# Mutating a nanobody against a Micrococcaceae XRE-family regulator

The target is a transcriptional regulator with an XRE-family HTH domain, from Micrococcaceae.

Target sequence: MNGSTPSDPRPSDPPSTARIGQALREARAMEGLSQRIIAELSGISERTLRDIERGSPSPSLGSVLAVAETLGMTLEARR

Starting nanobody, numbered sequentially along the chain: EVQLVESGGGLVQPGGSLRLSCAASGSISSIILMAWYRQAPGKGRELVAGIFRGGSTDYADSVKGRFTISRDNAKNTLYLQMNSLRPEDTAVYYCAFYRYEVGSRSLFSYWGQGTLVTVSS

Computed backbone of the complex, before any changes:
């Protein structure tokens, strides 16, 4: 968990989309809310939420941020 | 501020029915989602059913076709009609009402204290 070298992702690390998706899924599960409920409250389709949670790169950043806000989370860019 | 009180739990035989009520005090004008959860002994809490302000609903697969969520806005009351009850439905049932926090789309929730449902022959 200690910081990795900035701008030098390692081949063995999961992609950032996978880490973000997993964190959002775990936060949703902690709240006990279904994908359908979070998707509706975030203003996105259930399919888009499923893609976000799987770590797909195709969902827009805006969609990812809407889900994070619904779950009381923030996303940050770090060096 | 919203306070929630569940009632209607009890002991029932398999195949029986119960109707749970969740009475809300205070203003519910800002509530966007009302939900029932349950927690069986030794297990985590799970969503049973939800109803959005607009009236659409969501159900856990395990209860579809047997349970019906509804509300009476005039009485500020949420209901769960439970039919064809099974022993695995035994749990403490909780209602939860959700709103957005002021100035945000983050969720805030209110919870009742729970009502016990026991399904046993």
């Amino acid at each position: 968990m200690n910081g990795s070298t900035p701008s030098d992702p390692r081949p063995s690390d999961p992609p950032s989309t996978a880490r973000i998706g997993q964190a959002l899924r775990e936060a949703r599960a902690m709240e006990g809310l279904s994908q359908r409920i979070i998707a509706e409250l975030s203003g996105i389709s259930e399919r888009t939420l499923r893609d976000i949670e799987r770590g797909s790169p195709s969902p827009s950043l805006g969609s990812v941020l809407a889900v994070a806000e619904t779950l009381g989370m923030t996303l940050e860019a770090r060096r | 501020e919203v306070q929630l009180v569940e009632s209607g739990g009890g002991l029932v035989q398999p195949g029986g029915s119960l109707r749970l009520s969740c009475a809300a005090s205070g203003s519910i004008s800002s509530i966007i989602l009302m939900a029932w959860y349950r927690q069986a002994p030794g297990k985590g809490r799970e969503l049973v059913a939800g109803i959005f302000r607009g009236g659409s609903t969501d159900y856990a697969d395990s209860v579809k076709g047997r349970f019906t969520i509804s509300r009476d806005n005039a009485k500020n009351t949420l209901y769960l009609q439970m039919n064809s009850l099974r022993p695995e439905d035994t749990a403490v049932y909780y209602c939860a009402f959700y709103r957005y926090e002021v100035g945000s789309r983050s969720l805030f929730s209110y919870w009742g204290q729970g009502t016990l449902v026991t399904v046993s022959s």

Every structure and binding outcome here is a computed prediction, and none has been measured.

## Round 1: Y100F

Tyr100, in the binder's CDR3, hydrogen-bonds to the backbone of target Leu41. With phenylalanine there, predicted affinity rises, and this design replaces the start as the reference. Phe100 loses the hydrogen bond and only grazes Leu41. The hydroxyl is apparently dispensable, though the contacts do not explain the gain.

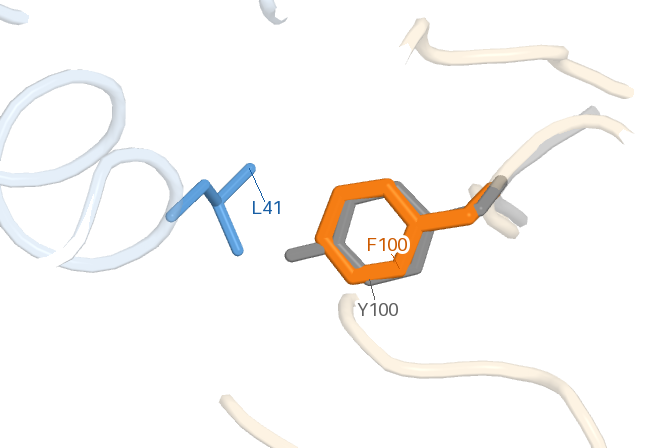
Y100F beside target Leu41, with the old side chain gray, the new one orange and the target blue. Throughout, dashed lines are the polar contacts of just the one model drawn; the text goes by what most predictions agree on, which may be fewer bonds.

## Round 2: D58T

Asp58 in CDR2 hydrogen-bonds to target Ser34 and lies against Arg36. The threonine variant comes out far behind in the prediction and is dropped. The model cannot place it reliably on the target. Perhaps a neutral, branched side chain is a poor substitute for a carboxylate between a hydroxyl and an arginine.

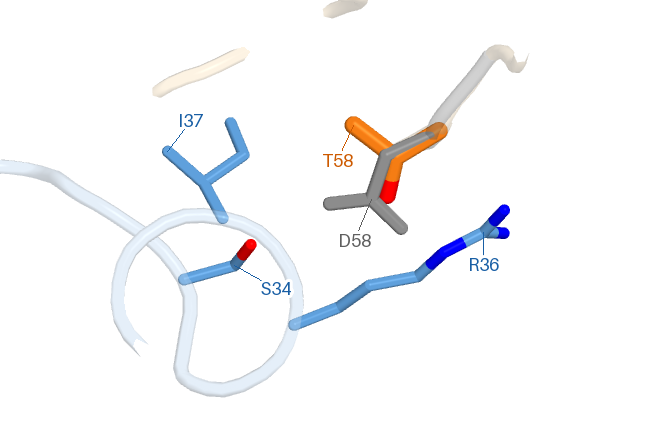
D58T superposed on the reference pose, with target Ser34, Arg36 and Ile37.

## Round 3: S104N and R105Y

In CDR3, Ser104 just brushes target Glu69. Arg105 rests on Glu69, bonds to it through its own main chain, and also hydrogen-bonds to the backbone of target Leu41. Asparagine and tyrosine here make a much poorer predicted binder, so the reference stays. No dependable pose emerges. Losing a positive charge beside the glutamate may matter, but either mutation could be responsible.

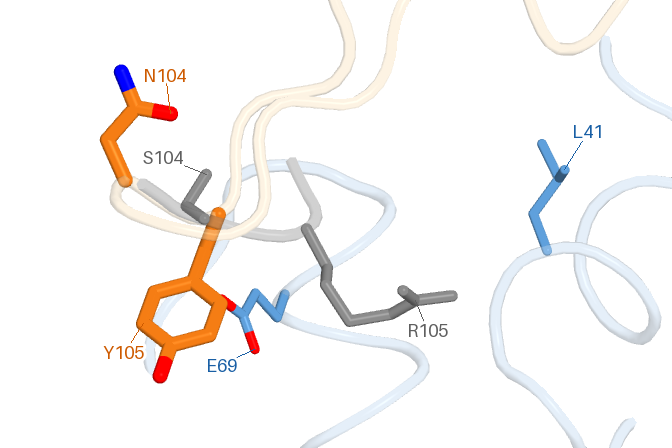
S104N and R105Y superposed on the reference pose, near target Leu41 and Glu69.

## Round 4: F52L and Y98F

Phe52 in CDR2 covers target Ile37, Glu40 and Leu41, while Tyr98 in CDR3 sits against target Leu33. When they become leucine and phenylalanine, predicted affinity falls sharply, and neither is kept. The docking becomes uncertain, and the paired change cannot tell us whether the reshaped side chain or the missing hydroxyl is to blame.

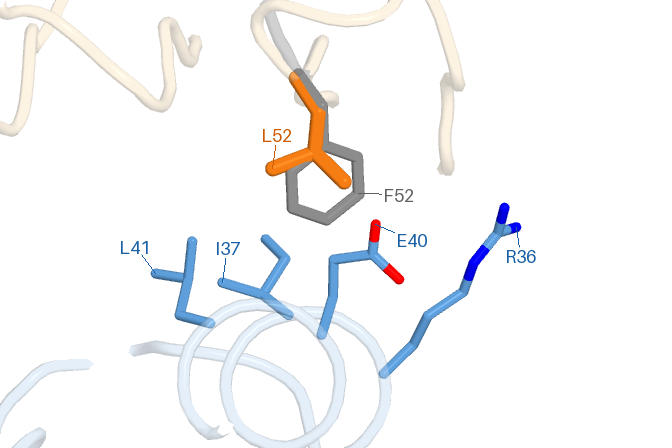
F52L superposed on the reference pose, with target Arg36, Ile37, Glu40 and Leu41.

## Round 5: R105F

This time Arg105, with its contacts to target Glu69 and Leu41, changes alone, to phenylalanine. The design is far less likely to bind, by the model, and is set aside. It has no well-defined pose. A ring supplies bulk but neither charge nor hydrogen-bond donors, which this site probably needs.

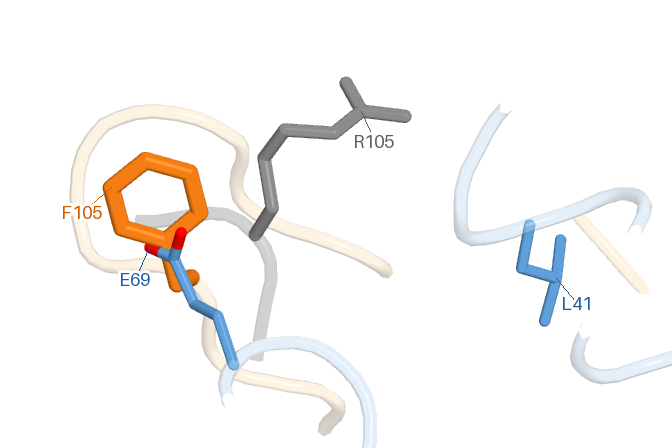
R105F superposed on the reference pose, near target Leu41 and Glu69.

## Round 6: I32T

Ile32 in CDR1 makes a nonpolar contact with target Leu41. Predicted affinity is much lower with threonine, so isoleucine stays. The model loses confidence in the complex, plausibly because a hydroxyl now faces a leucine that cannot hydrogen-bond to it.

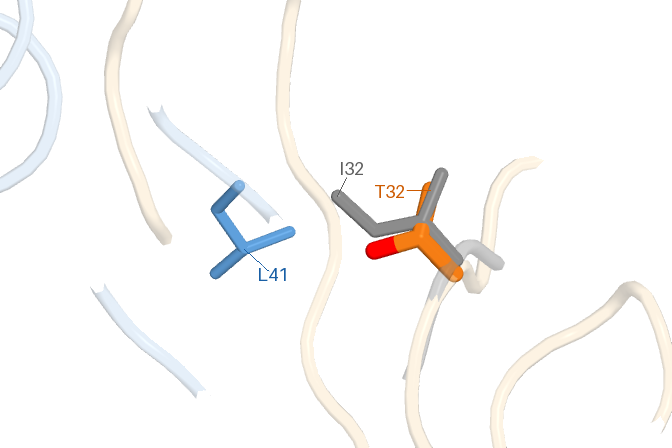
I32T next to target Leu41.

## Round 7: D58E and S104G

Binder Asp58, which touches target Ser34 and Arg36, is lengthened to glutamate, and Ser104, at the edge of target Glu69, becomes glycine. The pair lands well behind the reference in the prediction and is discarded. Yet Glu58 keeps both contacts and adds target Ile37, while Gly104 makes no lasting contact. These changes hardly explain so large a loss; a looser CDR3 or a strained glutamate could each contribute.

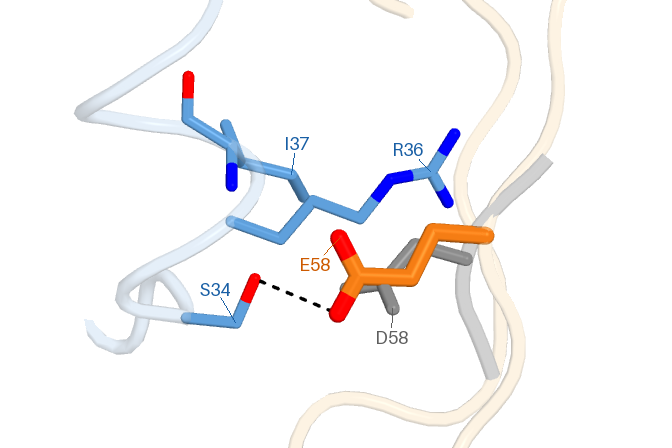
D58E with target Ser34, Arg36 and Ile37.

## Round 8: S106P

Ser106 in CDR3 hydrogen-bonds to the backbone of target Glu69. Proline makes a far poorer predicted binder and is not adopted. Pro106 leans on target Gly72, binder Phe100 reaches target Thr70, and binder Asp58 gains a salt bridge to Arg36. However, both the serine's hydrogen bond and the main-chain bond from Arg105 to Glu69 disappear. Those two bonds seem to be worth more than the new contacts.

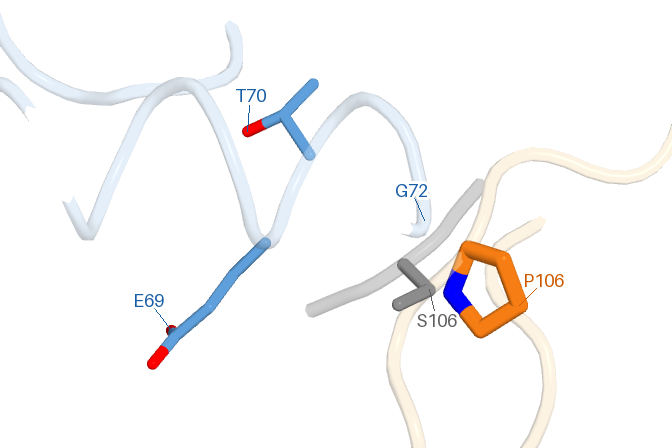
S106P with target Glu69, Thr70 and Gly72.

## Round 9: S104D

Binder Ser104, in only marginal contact with target Glu69, becomes aspartate. Predicted affinity drops steeply, and the reference is unchanged. No convincing pose is found. Repulsion between neighboring carboxylates is a reasonable guess, although the neutral replacements also fared badly in their pairs, so loop shape may matter too.

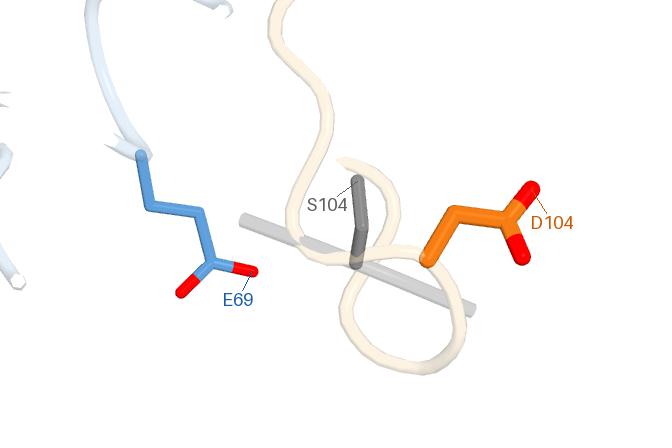
S104D superposed on the reference pose, beside target Glu69.

## Round 10: I32V

Binder Ile32, lying against target Leu41, is shortened by one carbon to valine. This design comes out ahead in the prediction and becomes the reference, carrying Y100F and I32V. Val32 still touches Leu41, and binder Phe100 now packs properly against it too, perhaps because there is more room. Valine and threonine have nearly the same shape, so their opposite outcomes suggest that this position needs to be nonpolar.

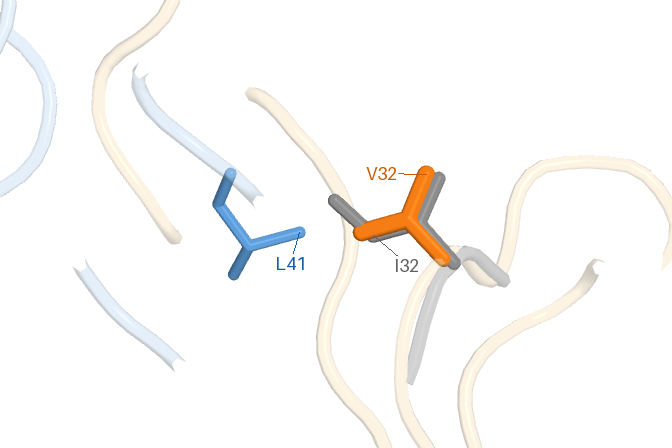
I32V next to target Leu41.

## Round 11: S106D

Aspartate replaces binder Ser106, the hydrogen-bond partner of the target's Glu69 backbone. By the model, the variant is much less likely to bind, and serine is retained. Its placement is unreliable. A carboxylate cannot donate a hydrogen bond as a hydroxyl does, and it probably repels Glu69 as well.

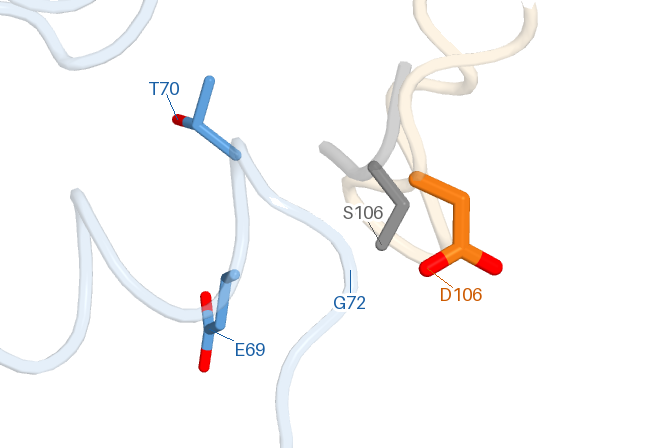
S106D with target Glu69, Thr70 and Gly72.

## Round 12: R105H

In the current reference, Arg105 lies along target Glu69 and bonds to it through its main chain. With histidine, predicted affinity is far lower, and the mutation is dropped. The complex is no longer modelled with confidence. Histidine is shorter and mostly uncharged, so it probably complements the glutamate poorly.

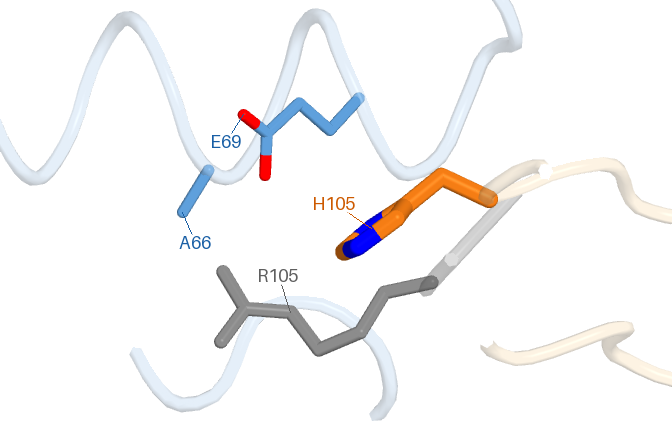
R105H near target Ala66 and Glu69.

## Round 13: D58Y

Tyrosine takes the place of binder Asp58, against target Ser34 and Arg36. The result is a much poorer predicted binder, leaving the reference as it is. There is no trustworthy pose to inspect. Taken with the threonine and glutamate variants, this suggests that both aspartate's charge and its compact shape matter, though glutamate was never tried alone.

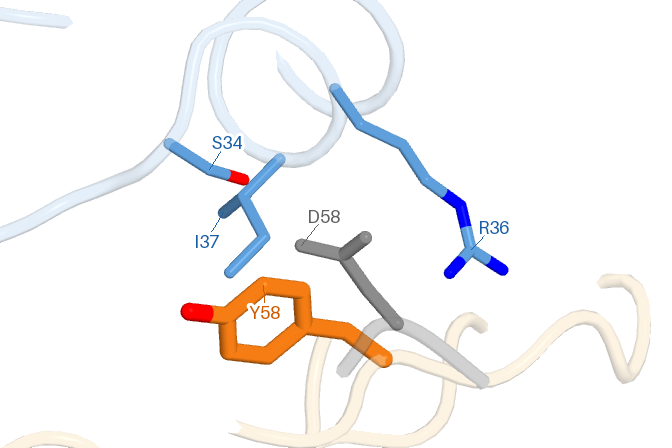
D58Y with target Ser34, Arg36 and Ile37.

## Round 14: R99T

Arg99 in CDR3 has no consistent contact with the target. Changing it to threonine puts the design behind in the prediction, so arginine stays. Thr99 makes no lasting contact either. Any effect is presumably indirect, through loop conformation or overall charge.

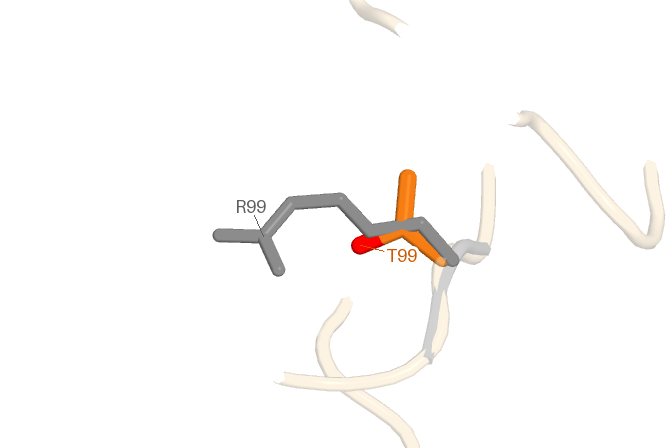
R99T, with no target residue close enough to draw.

## Round 15: R105E and S106Q

Binder Arg105 and Ser106, which both hydrogen-bond to target Glu69, become glutamate and glutamine. Predicted affinity falls a long way, and both are rejected. The model settles on no clear pose. Reversing the charge beside Glu69 is an obvious suspect, but the longer side chain at 106 could also interfere.

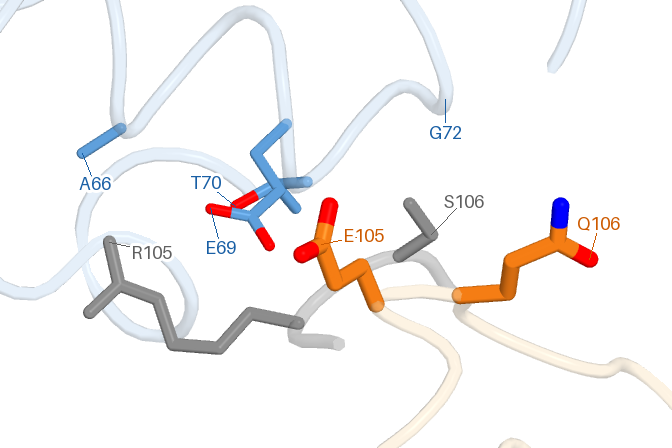
R105E and S106Q superposed on the reference pose, with target Ala66, Glu69, Thr70 and Gly72.

## Round 16: S56N

Ser56 in CDR2 makes only a glancing contact with target Arg36. The asparagine variant is far less likely to bind, by the model, and goes no further. Its binding mode is uncertain. So faint a contact does not account for the loss, though the larger amide may crowd the site.

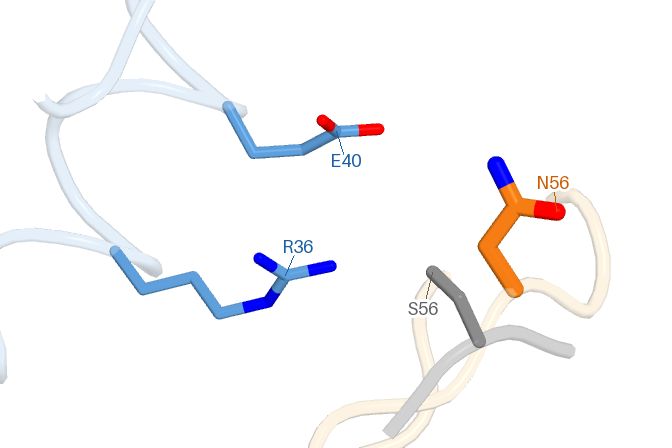
S56N near target Arg36 and Glu40.

## Round 17: G103S

Gly103 in CDR3 makes no sustained contact with the target. With serine here, predicted affinity is much lower, and glycine is kept. The variant cannot be docked with confidence. Glycine allows backbone angles that other residues disfavor, and the loop may need them to present residues 105 to 107.

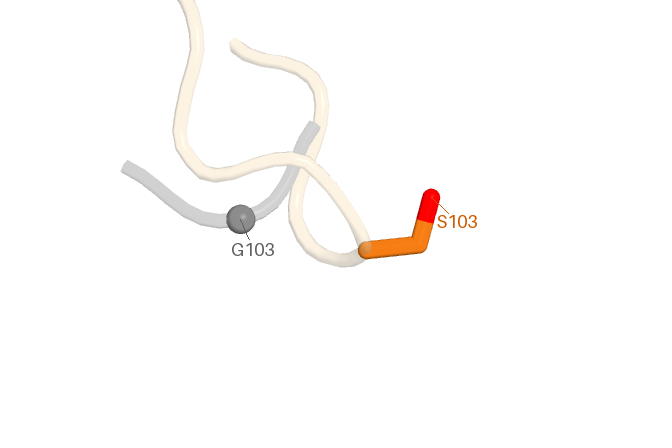
G103S superposed on the reference pose, with no target residue close enough to draw.

## Round 18: R105N

Asparagine replaces binder Arg105 alongside target Glu69. The design finishes far behind in the prediction, and the reference holds. Again the pose is undetermined. Aromatic, acidic and neutral polar replacements have all fared badly, which points to arginine's combination of reach and positive charge.

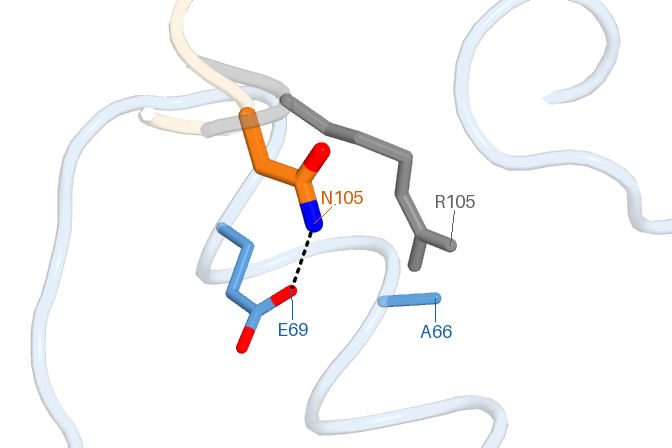
R105N near target Ala66 and Glu69.

## Round 19: F52M and S106T

Binder Phe52, spanning target Ile37, Glu40 and Leu41, becomes methionine. Binder Ser106, bonded to the Glu69 backbone, becomes threonine. Predicted affinity rises, and both mutations enter the reference.

Met52 keeps Ile37 and Glu40 but gives up Leu41, which binder Leu33 now touches. Binder Ser56 gains a hydrogen bond to Glu40, and Asp58 picks up Ile37 as framework Leu47 lets it go. Thr106 preserves the bond to Glu69 and adds contact with target Gly72. A flexible methionine may let its neighbors settle closer, while threonine adds a methyl without sacrificing the hydroxyl. Neither mutation can be credited alone.

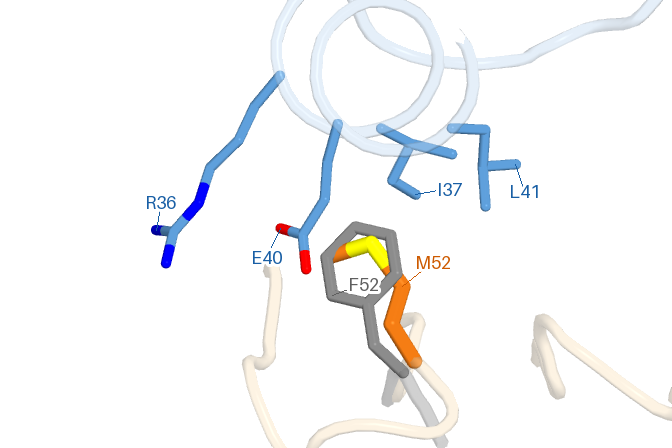
F52M with target Arg36, Ile37, Glu40 and Leu41.

## The resulting design

The best design overall carries I32V, F52M, Y100F and S106T. It is a far better predicted binder than the start, and its interface is modelled with confidence.

Final sequence: EVQLVESGGGLVQPGGSLRLSCAASGSISSIVLMAWYRQAPGKGRELVAGIMRGGSTDYADSVKGRFTISRDNAKNTLYLQMNSLRPEDTAVYYCAFYRFEVGSRTLFSYWGQGTLVTVSS

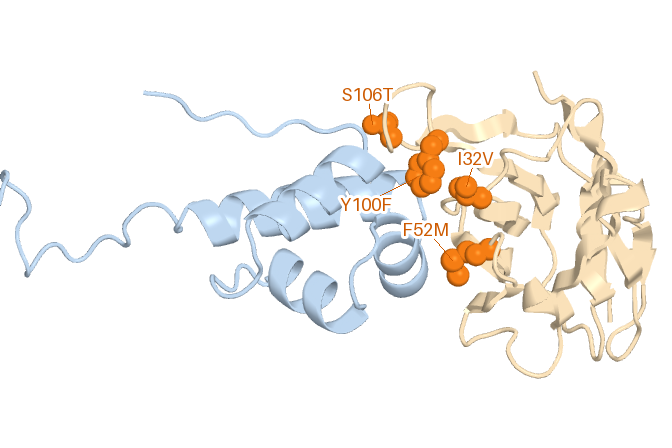
The whole final complex, with the target pale blue, the binder pale orange and the side chains that differ from the start as orange spheres.

## What this target wants from a binder

The predictions favor nonpolar cover over the target's Ile37 and Leu41, supplied by binder Val32, Leu33, Met52, Phe100 and Leu107. Position 32 does best small and hydrophobic, and position 100 without a hydroxyl. Methionine suits 52, at least together with Thr106.

Around target Glu69, the model favors arginine at binder position 105 and a small hydroxyl side chain at 106. Leu107 extends this grip through a backbone-to-backbone hydrogen bond with target Thr70.

In CDR2, the preferred arrangement has Asp58 against target Ser34 and Arg36, and Ser56 bonded to Glu40. The main chain of binder Thr57 also bonds to Arg36. Framework Tyr37 holds target Gly32, and binder Tyr98 covers target Leu33, though none of these three binder residues was tested alone.

The predictions argue against acidic residues at binder positions 104 to 106, proline at 106, a polar group at 32, and replacing Ser56, Asp58 or Arg105. They also favor keeping Arg99, Gly103 and Ser104, even though these make little or no contact with the target.